User: The target is a carrier domain-containing protein, with this sequence: MSQIDEKTSVKTFPLQMVSDALLAELTVLAEGEAQIQGLSLPSQPAALRTMHIRLDSLTVVAITCALDDILGFEPKDIVRAGGYESIDAAMNHMMPRIEAAWIKRHPVRA

The starting minibinder is: MTLAELERYLRRALDFFEDQDEAEAEAFLDFLRDLYRYAEREGNPEMARLVSEIRDEFIYRTYLN

This is the structural model for those sequences.
């Protein structure tokens, strides 16, 4: 019992790294979309996150590639059909799914 | 962007868009056509070949099975 699985260490979901990377990428997308639409961006980060800015699924799929190196694998089924209406909507939808994908890949042993 | 990075993105997009409605599928095909034309203008036959391969696979998965 006490000597099991010395080859594998338990990995903790890198919540902060994933959250920071995803937010940074979504912010770049949102700034680009706002520039295209001629919208003024708020200076405060919290206001930007809740601002109504459409983030289409094609561009969101592109930024999920930035997560591969952090996670060590490609998370599946983490992007909503039709995309998102704000950075916060994307974060709230994607983060739980990314974590679920990570847990599925790194199950806790019984 | 390297060719390997583009392939990773396009294959991920392929997997995503094969499950979407017809309007989304058309938008993805329009994007691939524009990307193919860009590759031709740049004289980049490897990019053009990759994009063509992705388009053919998407059409097969989505419309022809």
């Amino acid at each position: 019992m006490s000597q099991i699985d010395e080859k594998t260490s338990v990995k903790t979901f890198p919540l902060q790294m994933v959250s920071d990377a995803l937010l940074a990428e979504l912010t770049v997308l949102a700034e680009g979309e706002a520039q295209i639409q001629g919208l003024s961006l708020p200076s405060q980060p919290a206001a930007l996150r809740t601002m109504h800015i459409r983030l289409d699924s094609l561009t969101v799929v592109a930024i999920t590639c930035a997560l591969d190196d952090i996670l060590g694998f490609e998370p599946k089924d983490i992007v909503r059909a039709g995309g998102y209406e704000s950075i916060d909507a994307a974060m709230n939808h994607m983060m739980p799914r990314i974590e679920a994908a990570w847990i599925k890949r790194h199950p806790v042993r019984a | 962007m390297t060719l390997a990075e583009l392939e990773r993105y396009l294959r991920r997009a392929l997997d995503f868009f094969e499950d979407q409605d017809e309007a989304e599928a058309e938008a993805f095909l329009d994007f691939l056509r524009d990307l193919y034309r860009y590759a031709e203008r740049e004289g980049n036959p490897e990019m053009a070949r990759l994009v063509s391969e992705i388009r053919d696979e998407f059409i097969y998965r989505t419309y022809l099975n």

Reply: All structures and binding effects discussed here are predicted by computation, not measured in a laboratory.

User: What happens with F to N at position 31, in the binder's second helix?

Reply: F31 rests against the target's L58. The modelled interaction gets weaker, so the starting design remains the baseline. The variant has no reliable pose, but a small polar asparagine probably covers leucine poorly.

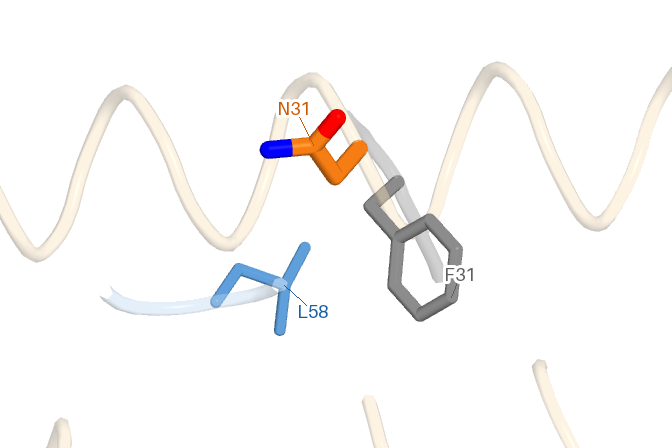
F to N at position 31 beside target L58, with the old side chain gray, the new one orange and target residues blue. The close-ups each come from a single predicted structure, whose polar contacts are dashed; only those that persist from model to model count as bonds in the text.

User: And R to V at position 8, in the first helix?

Reply: R8 touches target C65 and forms a salt bridge with target D68. This swap makes the modelled interaction much weaker. No dependable pose emerges, though valine plainly lacks the charge for that bridge.

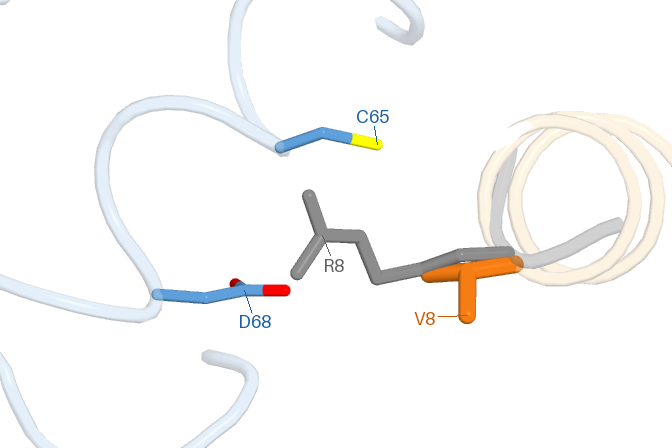
R to V at position 8, overlaid on the earlier pose near target C65 and D68.

User: What about E to Y at position 24 with F to W at position 31?

Reply: In the second helix, E24 grazes target S57 and F31 meets target L58. The modelled interaction gets much weaker, and the binder's placement is uncertain. The larger rings may crowd the site, but neither can be blamed alone.

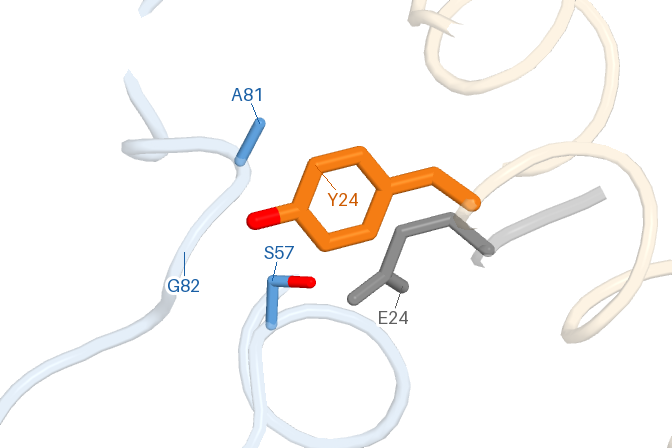
E to Y at position 24, with target S57, A81 and G82.

User: How about Y to L at position 9 with F to M at position 28?

Reply: Y9, in the first helix, hydrogen bonds to the target's L58 backbone and touches its V61 and A62. F28, in the second, lies against that same leucine. The result is a weaker modelled interaction, with no trustworthy pose. Removing two aromatic rings may loosen the packing.

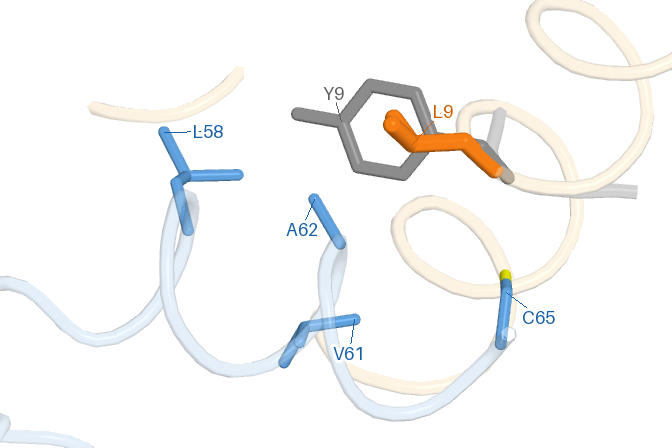
Y to L at position 9, with target L58, V61, A62 and C65.

User: What does A to M at position 27 do?

Reply: A27, in the second helix, has no consistent target contact. The modelled interaction gets stronger, and this variant becomes the baseline. M27 reaches target L58, while binder E24 gains a hydrogen bond to target S57. The longer, flexible side chain probably extends the nonpolar cover around the leucine.

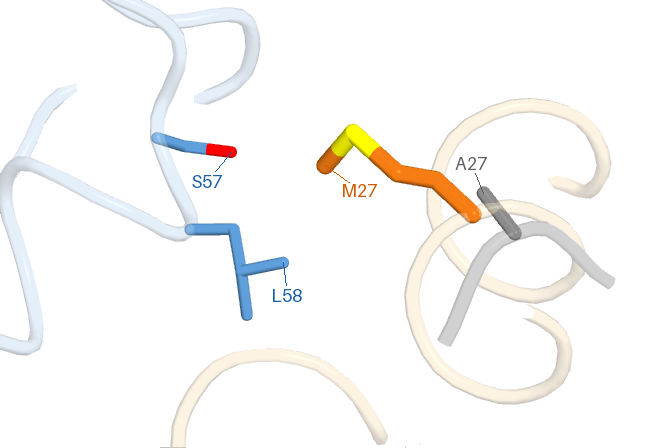
A to M at position 27, with target S57 and L58.

User: And R to H at position 8?

Reply: In this baseline, R8 makes a salt bridge to target D68. With histidine, the modelled interaction weakens. H8 touches target C65 and hydrogen bonds to D68, but a mostly neutral ring is probably a poorer partner for aspartate than a positive charge.

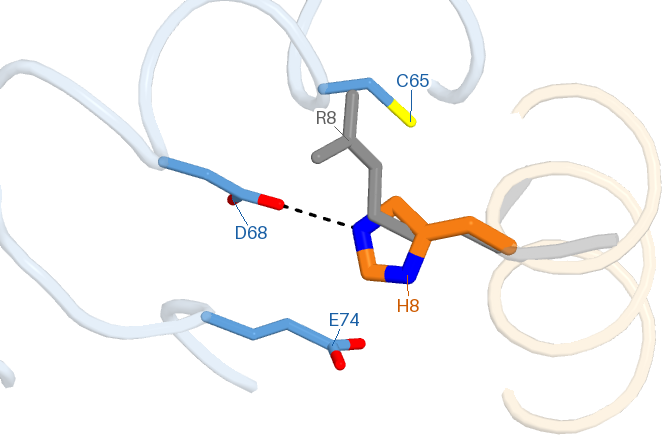
R to H at position 8, with target C65, D68 and E74.

User: What about Q to K at position 20, in a binder loop?

Reply: Q20 only brushes target A81. The modelled interaction is essentially unchanged, so the swap is not kept. K20 sits more fully against A81, which apparently adds little.

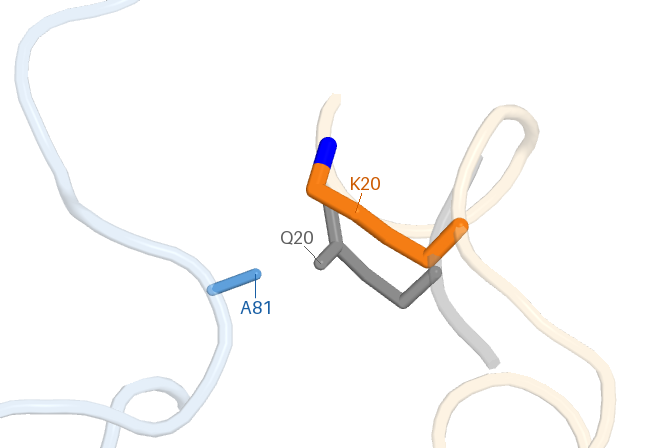
Q to K at position 20, with target A81.

User: How does F to K at position 17 fare?

Reply: F17, in the first helix, lies against target S57 and L58. The modelled interaction becomes much weaker. The binder cannot be placed reliably; a likely cause is the cost of putting a charge beside a nonpolar leucine.

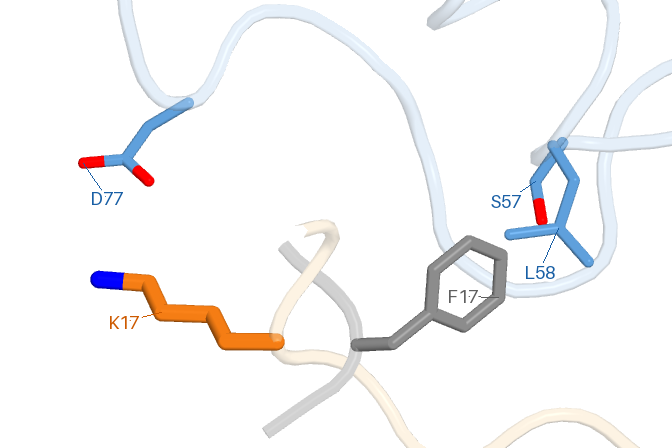
F to K at position 17, with target S57, L58 and D77.

User: And F to W at position 28 with F to L at position 31?

Reply: Both phenylalanines contact target L58. Together the swaps leave the modelled interaction much weaker and the pose unresolved. Both replacements are hydrophobic, so shape probably matters too, though their effects cannot be separated.

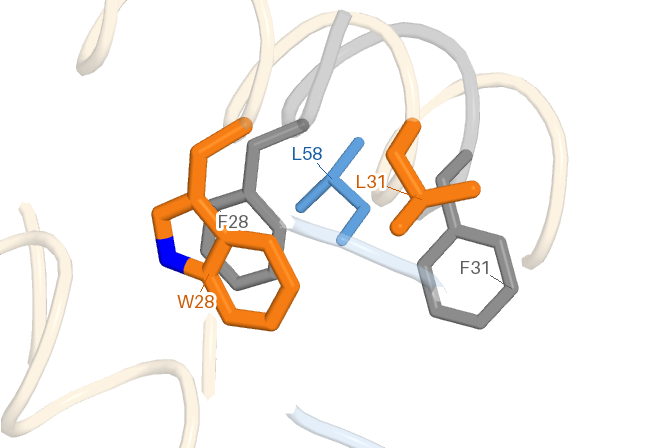
F to W at position 28 and F to L at position 31, with target L58.

User: What comes of R to K at position 8 with V to A at position 51?

Reply: R8 pairs with target D68, while V51, in the third helix, makes no lasting target contact. The modelled interaction strengthens, and both swaps join M27 in the baseline. K8 keeps the salt bridge and also touches target C65; A51 makes no steady contact either. Lysine may fit this spot better, but no variant isolates either swap.

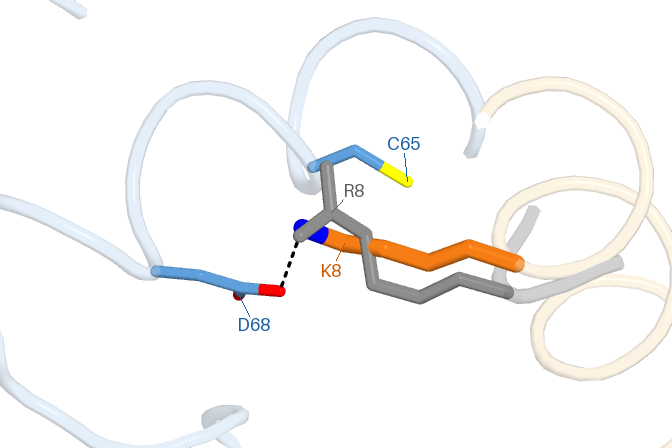
R to K at position 8, with target C65 and D68.

User: What about F to I at position 17 with F to Y at position 31?

Reply: F17 touches target S57 and L58, and F31 also meets L58. The modelled interaction gets much weaker. I17 retains only the leucine contact and Y31 has no consistent partner, although binder Q20 now rests on target A81. Thinner packing around the serine and leucine plausibly explains the pair's effect.

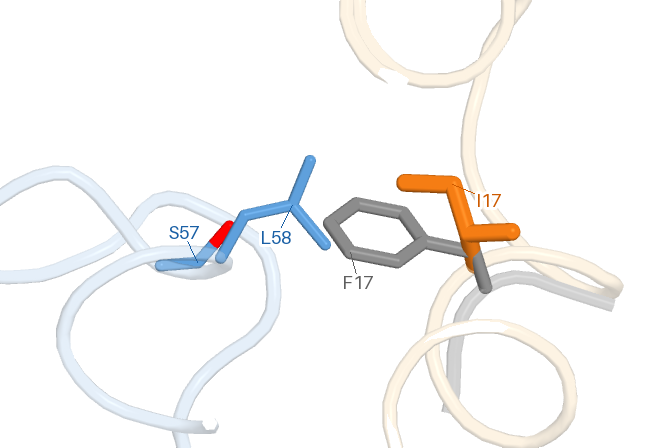
F to I at position 17, with target S57 and L58.

User: And Q to Y at position 20?

Reply: Q20 makes only glancing contact with target A81. Here the modelled interaction turns much weaker. Y20 settles against A81, binder Y9 gains contact with target C65, and binder F16 with target R80. These added contacts do not explain the loss.

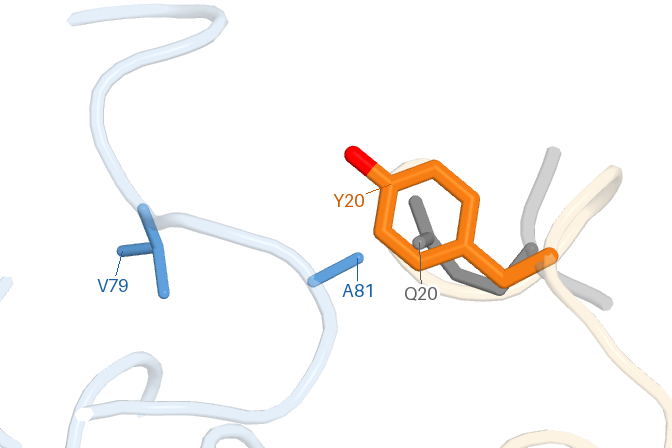
Q to Y at position 20, with target V79 and A81.

User: What happens with R to P at position 12 and F to L at position 31?

Reply: R12, in the first helix, touches the target's V61, C65 and E74, hydrogen bonds to its T64 side chain and backbone, and forms salt bridges with its D68 and E74. F31 contacts target L58. The modelled interaction is much weaker, with no credible pose. Proline cannot supply that polar network and probably disrupts the helix, though L31 may contribute too.

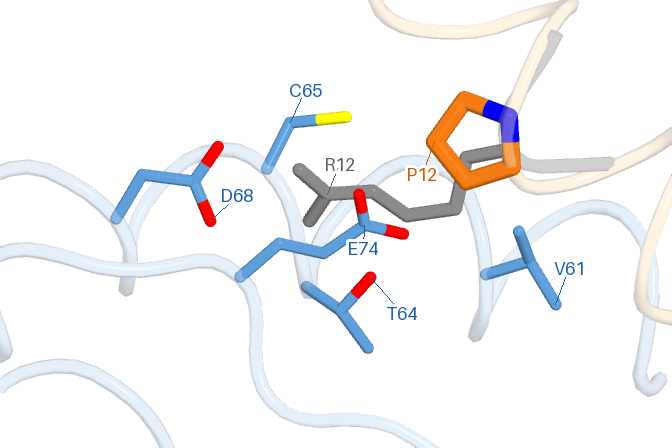
R to P at position 12, overlaid on the earlier pose near target V61, T64, C65, D68 and E74.

User: How about A to Q at position 13?

Reply: A13, in the first helix, just reaches target V61. Glutamine makes the modelled interaction much weaker. The pose is uncertain, but alanine may occupy a space too tight for a longer polar side chain.

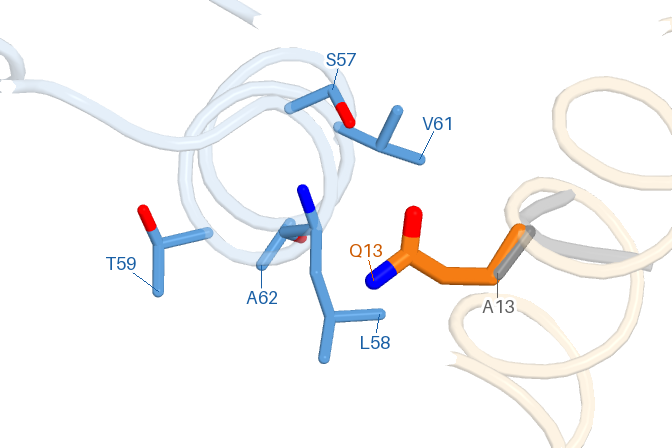
A to Q at position 13, overlaid on the earlier pose near target S57, L58, T59, V61 and A62.

User: And K to I at position 8?

Reply: K8 lies against target C65 and pairs with target D68. The modelled interaction weakens greatly, and no reliable placement is found. Losing the charge pair is the likely reason.

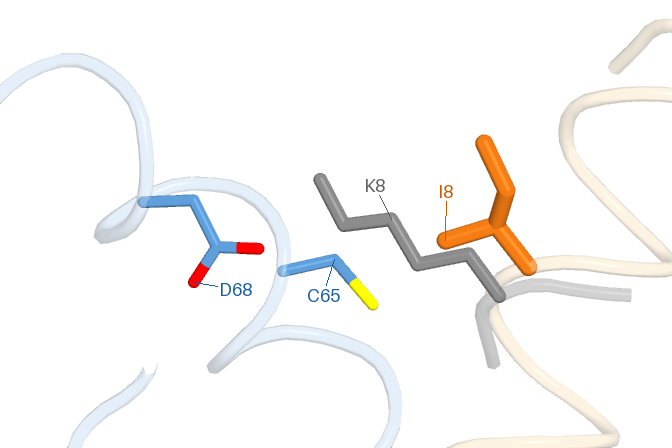
K to I at position 8, with target C65 and D68.

User: What does Y to F at position 9 do?

Reply: Y9 hydrogen bonds to the target's L58 backbone and rests on its V61 and A62. The modelled interaction gets stronger, so F9 enters the baseline. It gives up the hydrogen bond but packs against all three residues. This nonpolar patch seems to suit a plain ring, perhaps because burying the hydroxyl costs more than its bond returns.

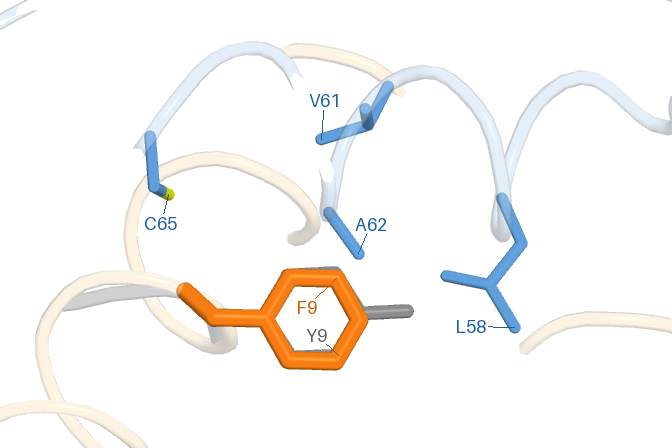
Y to F at position 9, with target L58, V61, A62 and C65.

User: What about K to V at position 8 on this baseline?

Reply: K8 still contacts target C65 and bridges to target D68. The modelled interaction gets weaker. V8 only skims both residues, probably because it is short and uncharged.

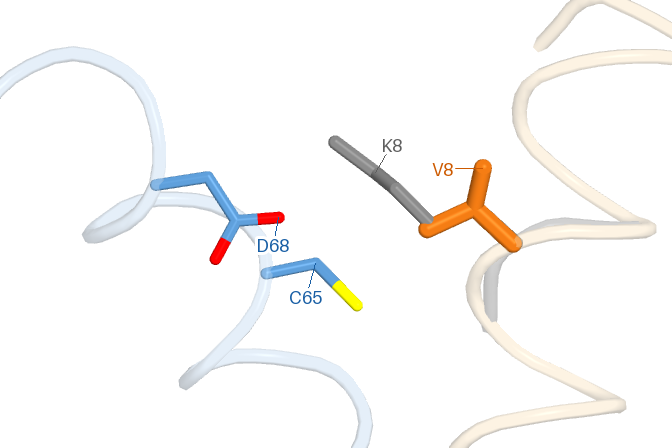
K to V at position 8, with target C65 and D68.

User: And F to E at position 31?

Reply: F31 sits against target L58. A much weaker modelled interaction follows. E31 still touches the leucine, but target S57 loses both its packing with binder F17 and its hydrogen bond with binder E24. A carboxylate in this nonpolar cluster probably unsettles its neighbours.

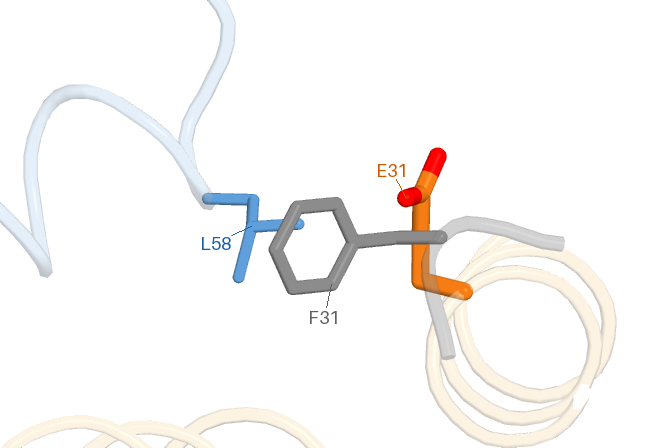
F to E at position 31, with target L58.

User: Which design comes out best overall?

Reply: It carries R to K at position 8, Y to F at position 9, A to M at position 27 and V to A at position 51: MTLAELEKFLRRALDFFEDQDEAEAEMFLDFLRDLYRYAEREGNPEMARLASEIRDEFIYRTYLN

Its modelled interaction is much stronger than the starting design's, and its interface is predicted with confidence. In this complex, binder M27 rests against target D56 instead of L58.

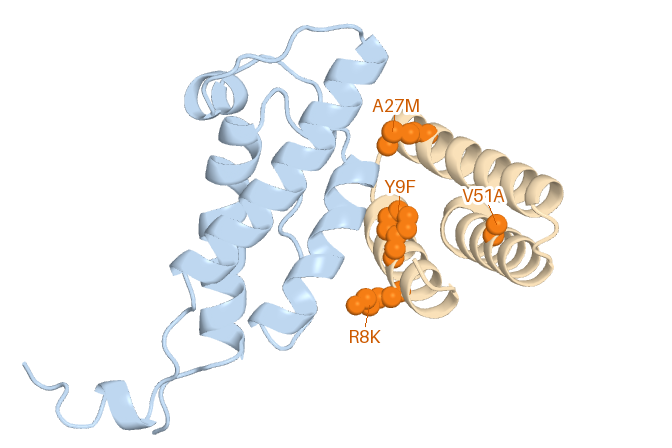
The whole complex, with the target pale blue, the binder pale orange and side chains that differ from the start as orange spheres.

User: What does this target want from a binder?

Reply: The predictions favor a closely fitted nonpolar cluster around target L58, built from binder F9, F17, F28 and F31. F9 also covers target V61 and A62, while binder F16 meets target S57, V61 and V79. Alongside, methionine is favored over alanine at binder position 27, and binder E24 hydrogen bonds to target S57.

They also favor long, positive side chains facing the target's acidic residues: binder K8 pairs with target D68, and binder R12 links target T64, D68 and E74.

They disfavor histidine, valine or isoleucine at binder position 8, glutamine for the small A13, lysine at 17, tyrosine at 20, and asparagine or glutamate at 31. Proline at 12 and reshaping the phenylalanines at 17, 28 and 31 also look risky, though that evidence comes only from paired swaps.